# Substitutions in an antibody Fv modelled against a bacterial HicB family protein

The starting design is an antibody Fv that sits across a strand-and-loop surface of a bacterial HicB family protein and reaches onto a neighbouring helix. Everything said here about binding, structures and outcomes alike, comes from computational prediction rather than measurement.

Target sequence: MNNVIEIDGHKAVVSLDPDIGLLRGEFLGLNGGADFYGESIDALRKEGATSLAVFLDMCAEKGIAPYREFSGKFNLRLDPKLHEAAVIAARAEDKSLNEWITDVIAEAAER

Starting design: VH: QVQLQESGPGLVKPSQTLSLTCSFSGFSLDTSGLRIGWIRQPSGKGLEWLAYILSQDTKVYNPSLKSRLTISKDTSKNQVSLKITSVTAADTAVYFCARTYMNAFAYWGQGTLVTVSS VL: DIQMTQSTSSLSASVGDRVTITCRASQRLDNKLAWYQQKPGKAVKLLIYYADSLYSGVPSRFSGSGSGTDYTLTISSLQQEDFATYFCQQSKNLPPTFGQGTKLEIK

Computed backbone of the complex, before any changes:
Amino acid sequence: MNNVIEIDGHKAVVSLDPDIGLLRGEFLGLNGGADFYGESIDALRKEGATSLAVFLDMCAEKGIAPYREFSGKFNLRLDPKLHEAAVIAARAEDKSLNEWITDVIAEAAER
Amino acid sequence: QVQLQESGPGLVKPSQTLSLTCSFSGFSLDTSGLRIGWIRQPSGKGLEWLAYILSQDTKVYNPSLKSRLTISKDTSKNQVSLKITSVTAADTAVYFCARTYMNAFAYWGQGTLVTVSS
Amino acid sequence: DIQMTQSTSSLSASVGDRVTITCRASQRLDNKLAWYQQKPGKAVKLLIYYADSLYSGVPSRFSGSGSGTDYTLTISSLQQEDFATYFCQQSKNLPPTFGQGTKLEIK
């Protein structure tokens, strides 16, 4: 993932905000807001490390679990033709639709 | 006991520069991860964010007002300042400073009314 | 900019009522939404952050819910001190933006 960086063991998505003129970082999987901004990648990393540390300290102080839990279940809506194509591809590989989609997601997420 | 207090001129004439100061107690501006913002509210109207100053001294401005805004921090005085140039009646508002928590404005000052009048 | 809409500008209620205030965003917020209480002459108070997390010191009668573009503040049993103006605010994107407010008045 070219726009994902790691800060103190935590992944964050980086994007450019052209109207503000800054880089933006958003941590993945946190149970709350710790978004951060910077004028450069170096400044962004420092701001991200600081934002993360404050977030974790506040979670510890308040007894809040810092990370989101994911059930592994979600709803997906597809174009009917894409849905059919996925079913066919899964059957061609001797997989259930869930198995095939899971493998596609795993490869796209670079697992 | 985190406290913020705004200080301003009360009355400013059109075309002049409005200067505001936010003073803090119960924490230092050297505290890691601090974000301080300015928000204003014209009488009977909604809140409008003006600027942030971030922990790495990065300054972020509302794009609609950016050309007129300057935010600064004086760590030795434990103060954050905001200047708005070329004011008009549209800049009449109560001005608040605030500190963030979890990307929300958790600590606010009481606000200071600034009136722009000839 | 993300526009925040509170469809009700004023709401009348009595002590003891259950009150619901809504907030709609022009795009999805990923729960990056806060609720505030404002009374004249007083500092604004944070009530709810991250859509449903109760801020320290806020009475448990306040709760937040919602997802995506639609969010709700609920006061389960209205008290005399709860008559105020309530604002939502998104922190998904800069600039952070606020709803126009809902004034809660005594009936």
């Amino acid at each position: 993932m070219n726009n994902v960086i790691e800060i103190d063991g935590h992944k964050a998505v980086v994007s450019l905000d052209p109207d503000i003129g800054l880089l933006r970082g958003e941590f993945l999987g946190l149970n709350g807001g710790a978004d951060f901004y910077g004028e450069s990648i170096d400044a962004l990393r420092k701001e991200g490390a600081t934002s993360l540390a404050v977030f974790l300290d506040m979670c510890a102080e308040k007894g809040i679990a810092p990370y989101r839990e994911f059930s592994g279940k979600f709803n997906l809506r597809l174009d009917p033709k894409l849905h059919e194509a996925a079913v066919i591809a899964a059957r061609a590989e001797d997989k259930s639709l869930n198995e095939w989609i899971t493998d596609v997601i795993a490869e796209a997420a670079e697992r | 006991q985190v406290q913020l207090q705004e200080s301003g001129p009360g009355l400013v004439k059109p075309s002049q520069t409005l200067s505001l100061t936010c003073s803090f107690s119960g924490f230092s501006l050297d505290t890691s991860g601090l974000r301080i913002g300015w928000i204003r509210q014209p009488s009977g109207k909604g809140l409008e964010w003006l600027a942030y100053i971030l922990s790495q001294d990065t300054k972020v401005y509302n794009p609609s007002l950016k050309s007129r805004l300057t935010i600064s921090k004086d760590t030795s005085k434990n103060q954050v300042s905001l200047k708005i140039t070329s004011v008009t009646a549209a800049d009449t508002a109560v001005y608040f400073c605030a500190r963030t928590y979890m990307n929300a404005f958790a600590y606010w000052g009481q606000g200071t009314l600034v009136t722009v009048s000839s | 900019d993300i526009q925040m809409t509170q469809s009700t500008s004023s709401l009348s209620a009595s002590v003891g009522d259950r009150v619901t205030i809504t907030c709609r965003a022009s795009q999805r917020l990923d729960n990056k939404l806060a609720w505030y209480q404002q009374k004249p002459g007083k500092a604004v108070k944070l009530l709810i952050y991250y859509a449903d997390s109760l801020y320290s010191g806020v009475p448990s009668r306040f709760s937040g819910s919602g997802s995506g573009t639609d969010y709700t503040l609920t006061i389960s049993s209205l008290q005399q001190e709860d008559f105020a103006t309530y604002f939502c605010q998104q922190s998904k994107n800069l600039p952070p933006t606020f709803g126009q407010g809902t004034k809660l008045e005594i009936k």

Residues are numbered sequentially along each chain, not by an antibody scheme. Heavy-chain CDR-H2 meets target Ile20, Leu22, Tyr37, Glu39 and Glu47. In CDR-H3, Tyr101 and Met102 rest against target Met58, while Asn103 lies along target Gly33 to Asp35. The light chain brings Lys32 and Lys92 to a patch of mixed charge around target Arg24 and Glu26.

## Heavy-chain M102L and light-chain L94W

Heavy-chain M102L with light-chain L94W is predicted to weaken binding. Originally, Met102 packs against target Phe55 and Met58, and Leu94 in CDR-L3 against target Ile20 and Tyr37. The variant cannot be placed reliably, so its contacts are unknown. Branched leucine or bulky tryptophan may fit these hydrophobic surfaces poorly, but neither can be blamed alone.

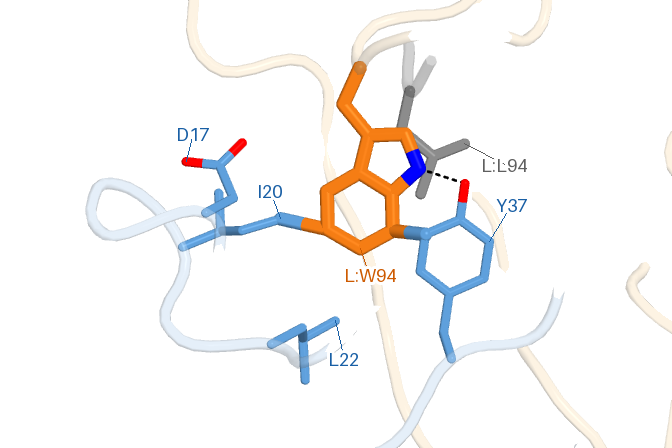
Light-chain L94W beside target Asp17, Ile20, Leu22 and Tyr37, with the old side chain in gray, the new one in orange and target residues in blue. These views use one predicted model apiece and draw its polar contacts as dashes; a bond that most other predictions lack is treated as absent in the text.

## Heavy-chain L54H and light-chain Y49F

The variant carrying heavy-chain L54H and light-chain Y49F underperforms the starting design in silico. Leu54 in CDR-H2 lies against target Tyr37, whereas histidine hydrogen-bonds to target Glu47, and heavy-chain Ser55 loses its own bond to that glutamate. Light-chain framework position 49 only grazes target Ile64 with either ring. The cost plausibly comes from giving up hydrophobic packing merely to exchange one hydrogen bond for another.

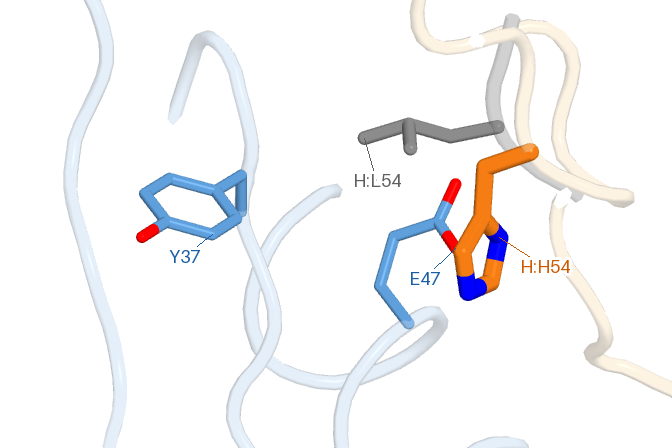
Heavy-chain L54H with target Tyr37 and Glu47.

## Heavy-chain Y61L and N103I

Together, heavy-chain Y61L and N103I are predicted to be neutral. Position 61 in CDR-H2 scarcely reaches target Ile20 before or after. Asn103 contacts target Gly33, Ala34 and Asp35 and hydrogen-bonds to the backbone of the last two, while isoleucine keeps only the Gly33 contact. Those bonds may contribute little net stability, since polar groups must shed water to form them.

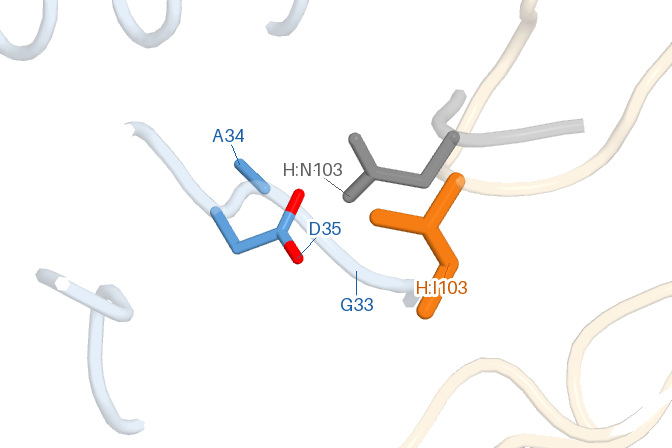
Heavy-chain N103I with target Gly33, Ala34 and Asp35.

## Heavy-chain G33W and M102H

Combining heavy-chain G33W and M102H is predicted to be strongly deleterious. Heavy-chain Gly33, in CDR-H1, lies just within reach of target Thr50 and Val54, and Met102 covers target Phe55 and Met58. No dependable pose emerges for the variant. Tryptophan could crowd the helix, or polar histidine could be a poor partner for its hydrophobic face.

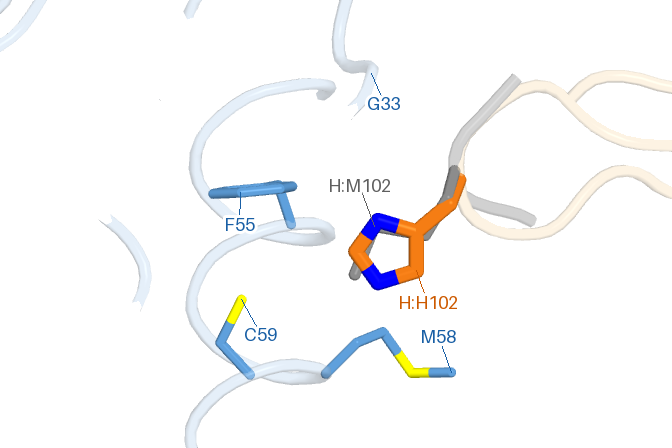
Heavy-chain M102H, laid onto the earlier design's pose, with target Gly33, Phe55, Met58 and Cys59.

## Heavy-chain G33Q

On its own, heavy-chain G33Q is predicted to leave binding essentially unchanged. Glutamine turns a marginal approach to target Thr50 into a packing contact. Elsewhere, light-chain Tyr50 gains a hydrogen bond to target Arg68, and heavy-chain Val60 leaves target Ile20. There appears to be room for a flexible side chain here, but the substitution is not kept.

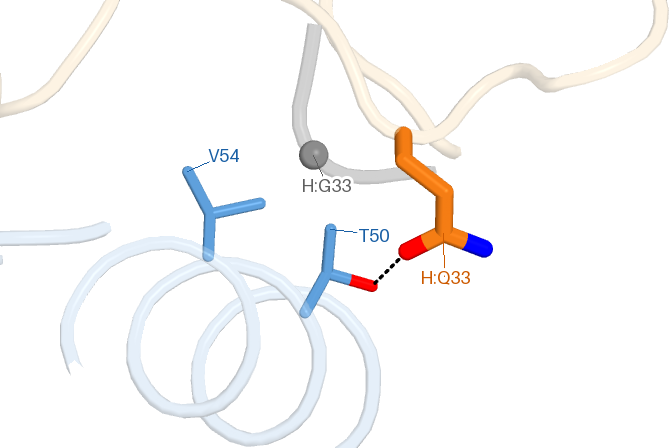
Heavy-chain G33Q with target Thr50 and Val54.

## Heavy-chain N103Q and light-chain S56N

Heavy-chain N103Q paired with light-chain S56N performs on a par with the starting design in silico. The longer Gln103 still touches target Gly33 and Asp35, but replaces the backbone hydrogen bonds with one to the Asp35 side chain. In CDR-L2, Asn56 loses serine's bond to target Lys62. New contacts, including a bond from heavy-chain Lys66 to the backbone of target Ile20, may compensate.

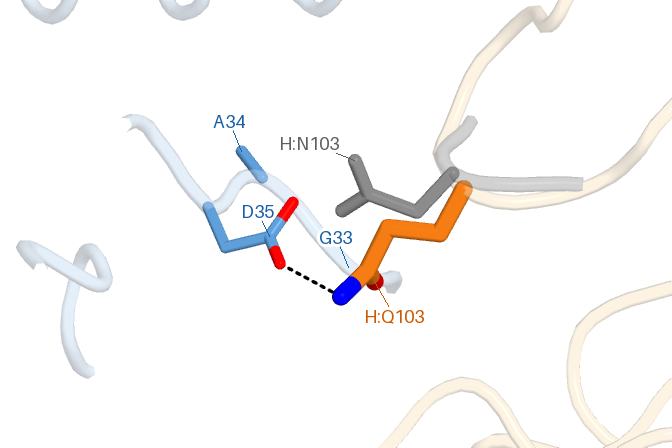
Heavy-chain N103Q with target Gly33, Ala34 and Asp35.

## Light-chain Y49R

Light-chain Y49R is predicted to be neutral, leaving the starting design as the running best. Arginine, like tyrosine, only brushes target Ile64. Light-chain Tyr50 gains a hydrogen bond to target Arg68, while heavy-chain Asn103 loses its bonds to the target backbone, again suggesting that these are dispensable.

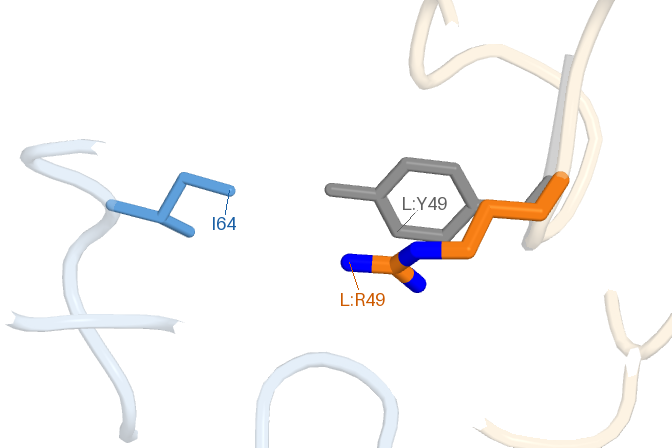
Light-chain Y49R with target Ile64.

## Light-chain K32N

Light-chain K32N is predicted to stabilize the complex and becomes the running best. Lys32 in CDR-L1 forms salt bridges with target Glu26 and Asp35 but sits near the like-charged target Arg24. Asparagine instead hydrogen-bonds to the backbone of target Gly33 and packs against Ala34. The pose shifts, bringing heavy-chain Met102 onto target Val54 and taking heavy-chain Tyr101 off target Met58. Relief of repulsion or the new seating may outweigh the lost salt bridges.

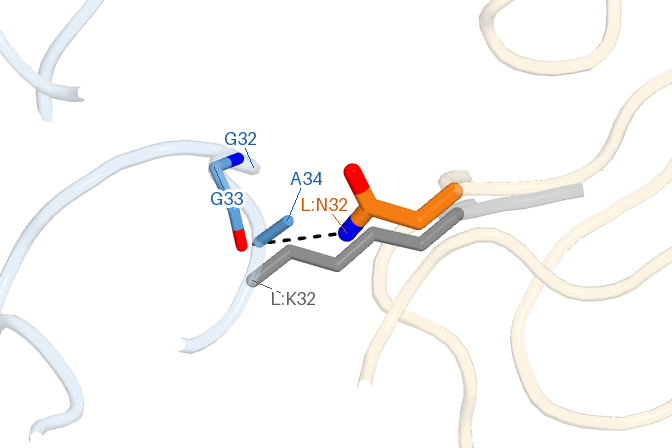
Light-chain K32N, with the old binder laid onto the new pose, beside target Gly32, Gly33 and Ala34.

## Light-chain N32R and S53N

Light-chain N32R with S53N is predicted to strengthen binding further, and both are carried forward. Arg32 exchanges asparagine's contacts for salt bridges to target Glu26 and Asp35, despite the nearby Arg24. In CDR-L2, Asn53 bonds to the backbone of target Asn31, where serine had no steady partner. The pose shifts again, restoring heavy-chain Tyr101 to target Met58. Arginine's broad guanidinium group may span the two carboxylates better than lysine's amine, although its contribution cannot be separated from that of Asn53.

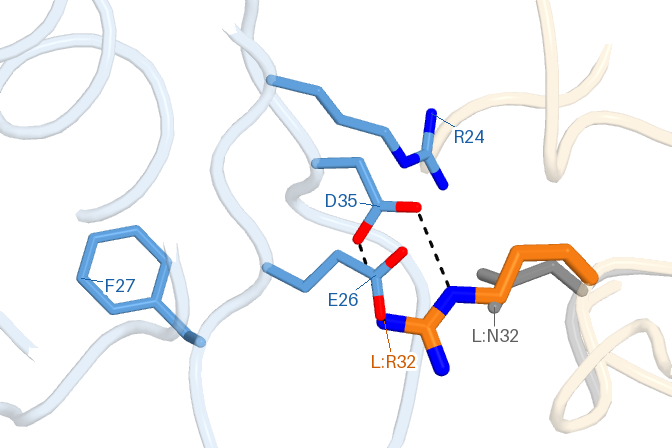
Light-chain N32R, with the old binder laid onto the new pose, beside target Arg24, Glu26, Phe27 and Asp35.

## Light-chain S91I and K92Y

In CDR-L3, light-chain S91I and K92Y are together predicted to destabilize the complex. Both original residues hydrogen-bond to target Arg24 through their backbones. Ile91 loses steady contact, while Tyr92 keeps its backbone bond but cannot replace lysine's salt bridge to target Glu26. The binder also shifts, drawing CDR-H3 off target Met58, so the penalty may extend beyond the charged patch.

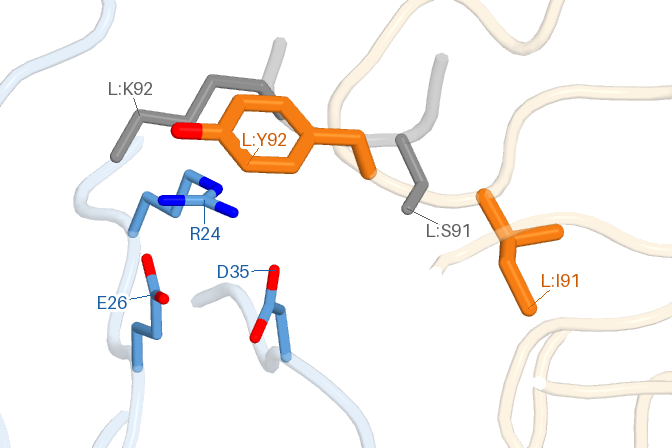
Light-chain K92Y and S91I with target Arg24, Glu26 and Asp35.

## Heavy-chain N103H

Heavy-chain N103H alone is predicted to weaken binding greatly. Histidine retains packing against target Ala34 and a bond to the Asp35 backbone, but loses asparagine's other contacts. Light-chain Arg32 also loses its salt bridge to target Asp35. Because variants with isoleucine or glutamine here are tolerated in the starting background, the rigid ring seems a likelier cause than a missing hydrogen bond.

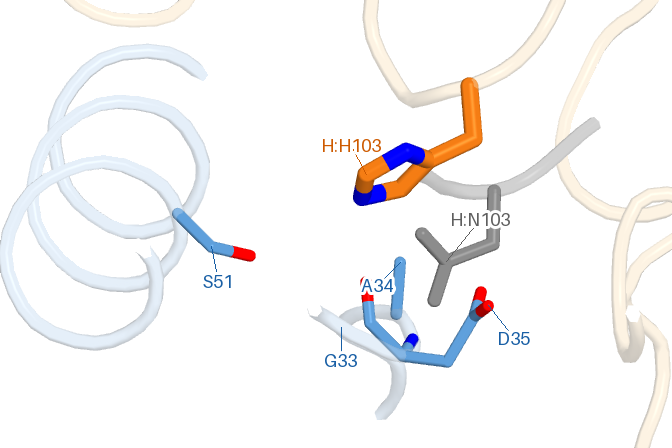
Heavy-chain N103H with target Gly33, Ala34, Asp35 and Ser51.

## Heavy-chain Q56G and Y101E

Heavy-chain Q56G with Y101E is predicted to be beneficial, and this variant becomes the running best. Glycine largely gives up glutamine's packing against target Glu47, while Glu101 rests on target Met58 as tyrosine did. Light-chain Asn93 and Leu94 gain contacts with target Pro18 and Asp17, respectively. The contacts at the substituted sites do not explain the gain. Glycine may relax CDR-H2, or glutamate may favor the positive charge of target Lys62, though no salt bridge appears.

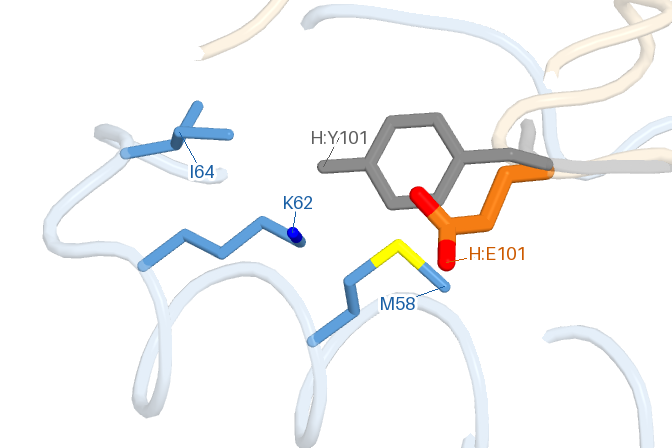
Heavy-chain Y101E with target Met58, Lys62 and Ile64.

## Light-chain N93S

Light-chain N93S is predicted to be neutral and is not retained. The shorter serine loses asparagine's contact with target Pro18, and neighbouring Leu94 no longer packs against target Asp17. These recently gained CDR-L3 contacts therefore seem to contribute little.

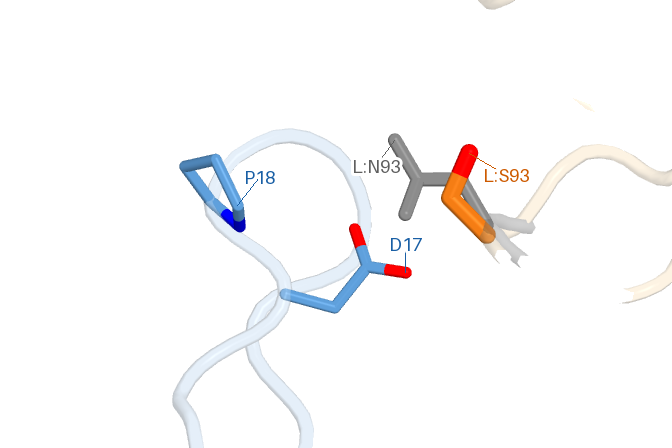
Light-chain N93S with target Asp17 and Pro18.

## Heavy-chain S55H and N103H

With heavy-chain S55H and N103H, the variant underperforms the running best in silico by a wide margin. His55 trades serine's hydrogen bond to target Glu47 for packing against target Thr50. His103 bonds along the backbone of target Gly33 to Asp35 and to the Asp35 side chain, so its contacts do not account for the decline. Histidine here is also deleterious alone, which suggests that accommodating the ring has a cost, and the lost Glu47 bond may add to it.

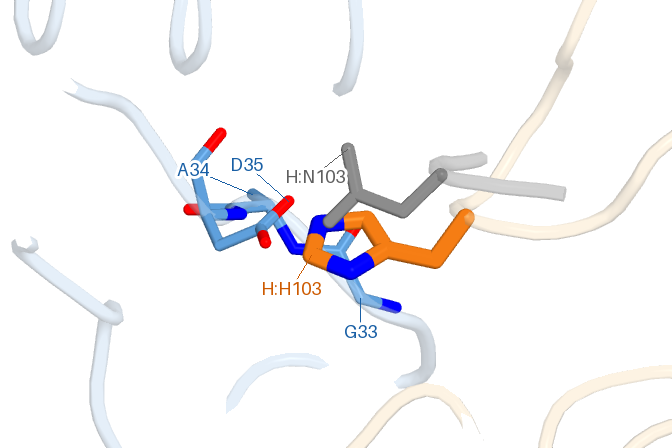
Heavy-chain N103H with target Gly33, Ala34 and Asp35.

## Heavy-chain T58S and light-chain Y50R

Heavy-chain T58S with light-chain Y50R is predicted to destabilize the complex severely. Ser58 in CDR-H2 lacks threonine's methyl group and loses contact with target Glu39. Tyr50 in CDR-L2 packs against target Gly32 and Arg68. Arginine keeps the Gly32 contact and adds a salt bridge to target Glu26, but places positive charge beside Arg68. Repulsion and lost packing may outweigh the new bridge, though neither substitution is tested alone.

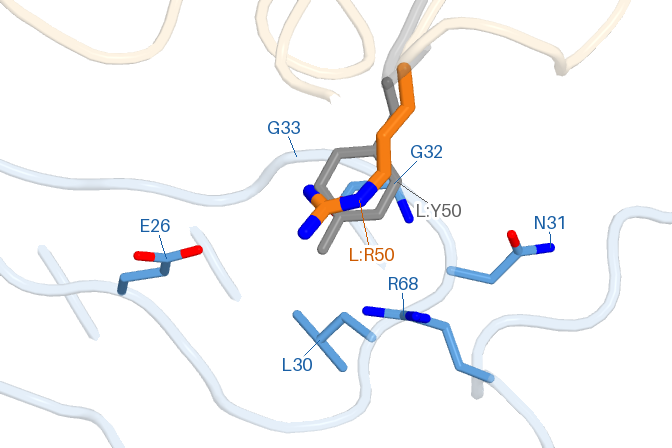
Light-chain Y50R with target Glu26, Leu30, Asn31, Gly32, Gly33 and Arg68.

## Heavy-chain Q56G and Y101E with light-chain K32R and S53N

The best design overall carries these four substitutions and far outperforms the starting design in silico. Its interface is confidently predicted and includes a salt bridge between light-chain Asp52 and target Arg68.

Final design: VH: QVQLQESGPGLVKPSQTLSLTCSFSGFSLDTSGLRIGWIRQPSGKGLEWLAYILSGDTKVYNPSLKSRLTISKDTSKNQVSLKITSVTAADTAVYFCARTEMNAFAYWGQGTLVTVSS VL: DIQMTQSTSSLSASVGDRVTITCRASQRLDNRLAWYQQKPGKAVKLLIYYADNLYSGVPSRFSGSGSGTDYTLTISSLQQEDFATYFCQQSKNLPPTFGQGTKLEIK

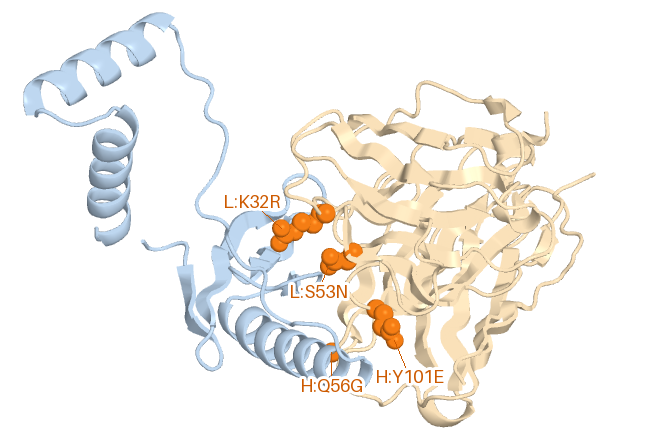
The whole final complex, with the target in pale blue, the binder in pale orange and side chains that differ from the start as orange spheres.

## What the target wants from a binder

The predictions favor carefully placed positive charge, with light-chain Arg32 and Lys92 facing target Glu26 and Arg32 also reaching Asp35. Charge alone seems insufficient, since asparagine at light-chain position 32 outperforms lysine in silico. Nearby, the favored design has an amide at light-chain position 53 for target Asn31, an aromatic ring at 50 against target Gly32 and Arg68, and a small serine at 91.

On the heavy chain, the predictions favor keeping hydrophobic Met102 against target Phe55 and Met58, Leu54 against target Tyr37, the Ser55 hydroxyl at target Glu47 and Thr58 at target Glu39. Gly56 and Glu101 are favored as a pair. Position 103 suits asparagine and appears to tolerate glutamine or isoleucine. Most of these preferences come from paired substitutions and remain provisional.

The clearest thing to avoid is histidine at heavy-chain position 103. The predictions also disfavor variants that put positive charge beside target Arg68, replace heavy-chain Met102 or bring bulky hydrophobic residues into CDR-L3.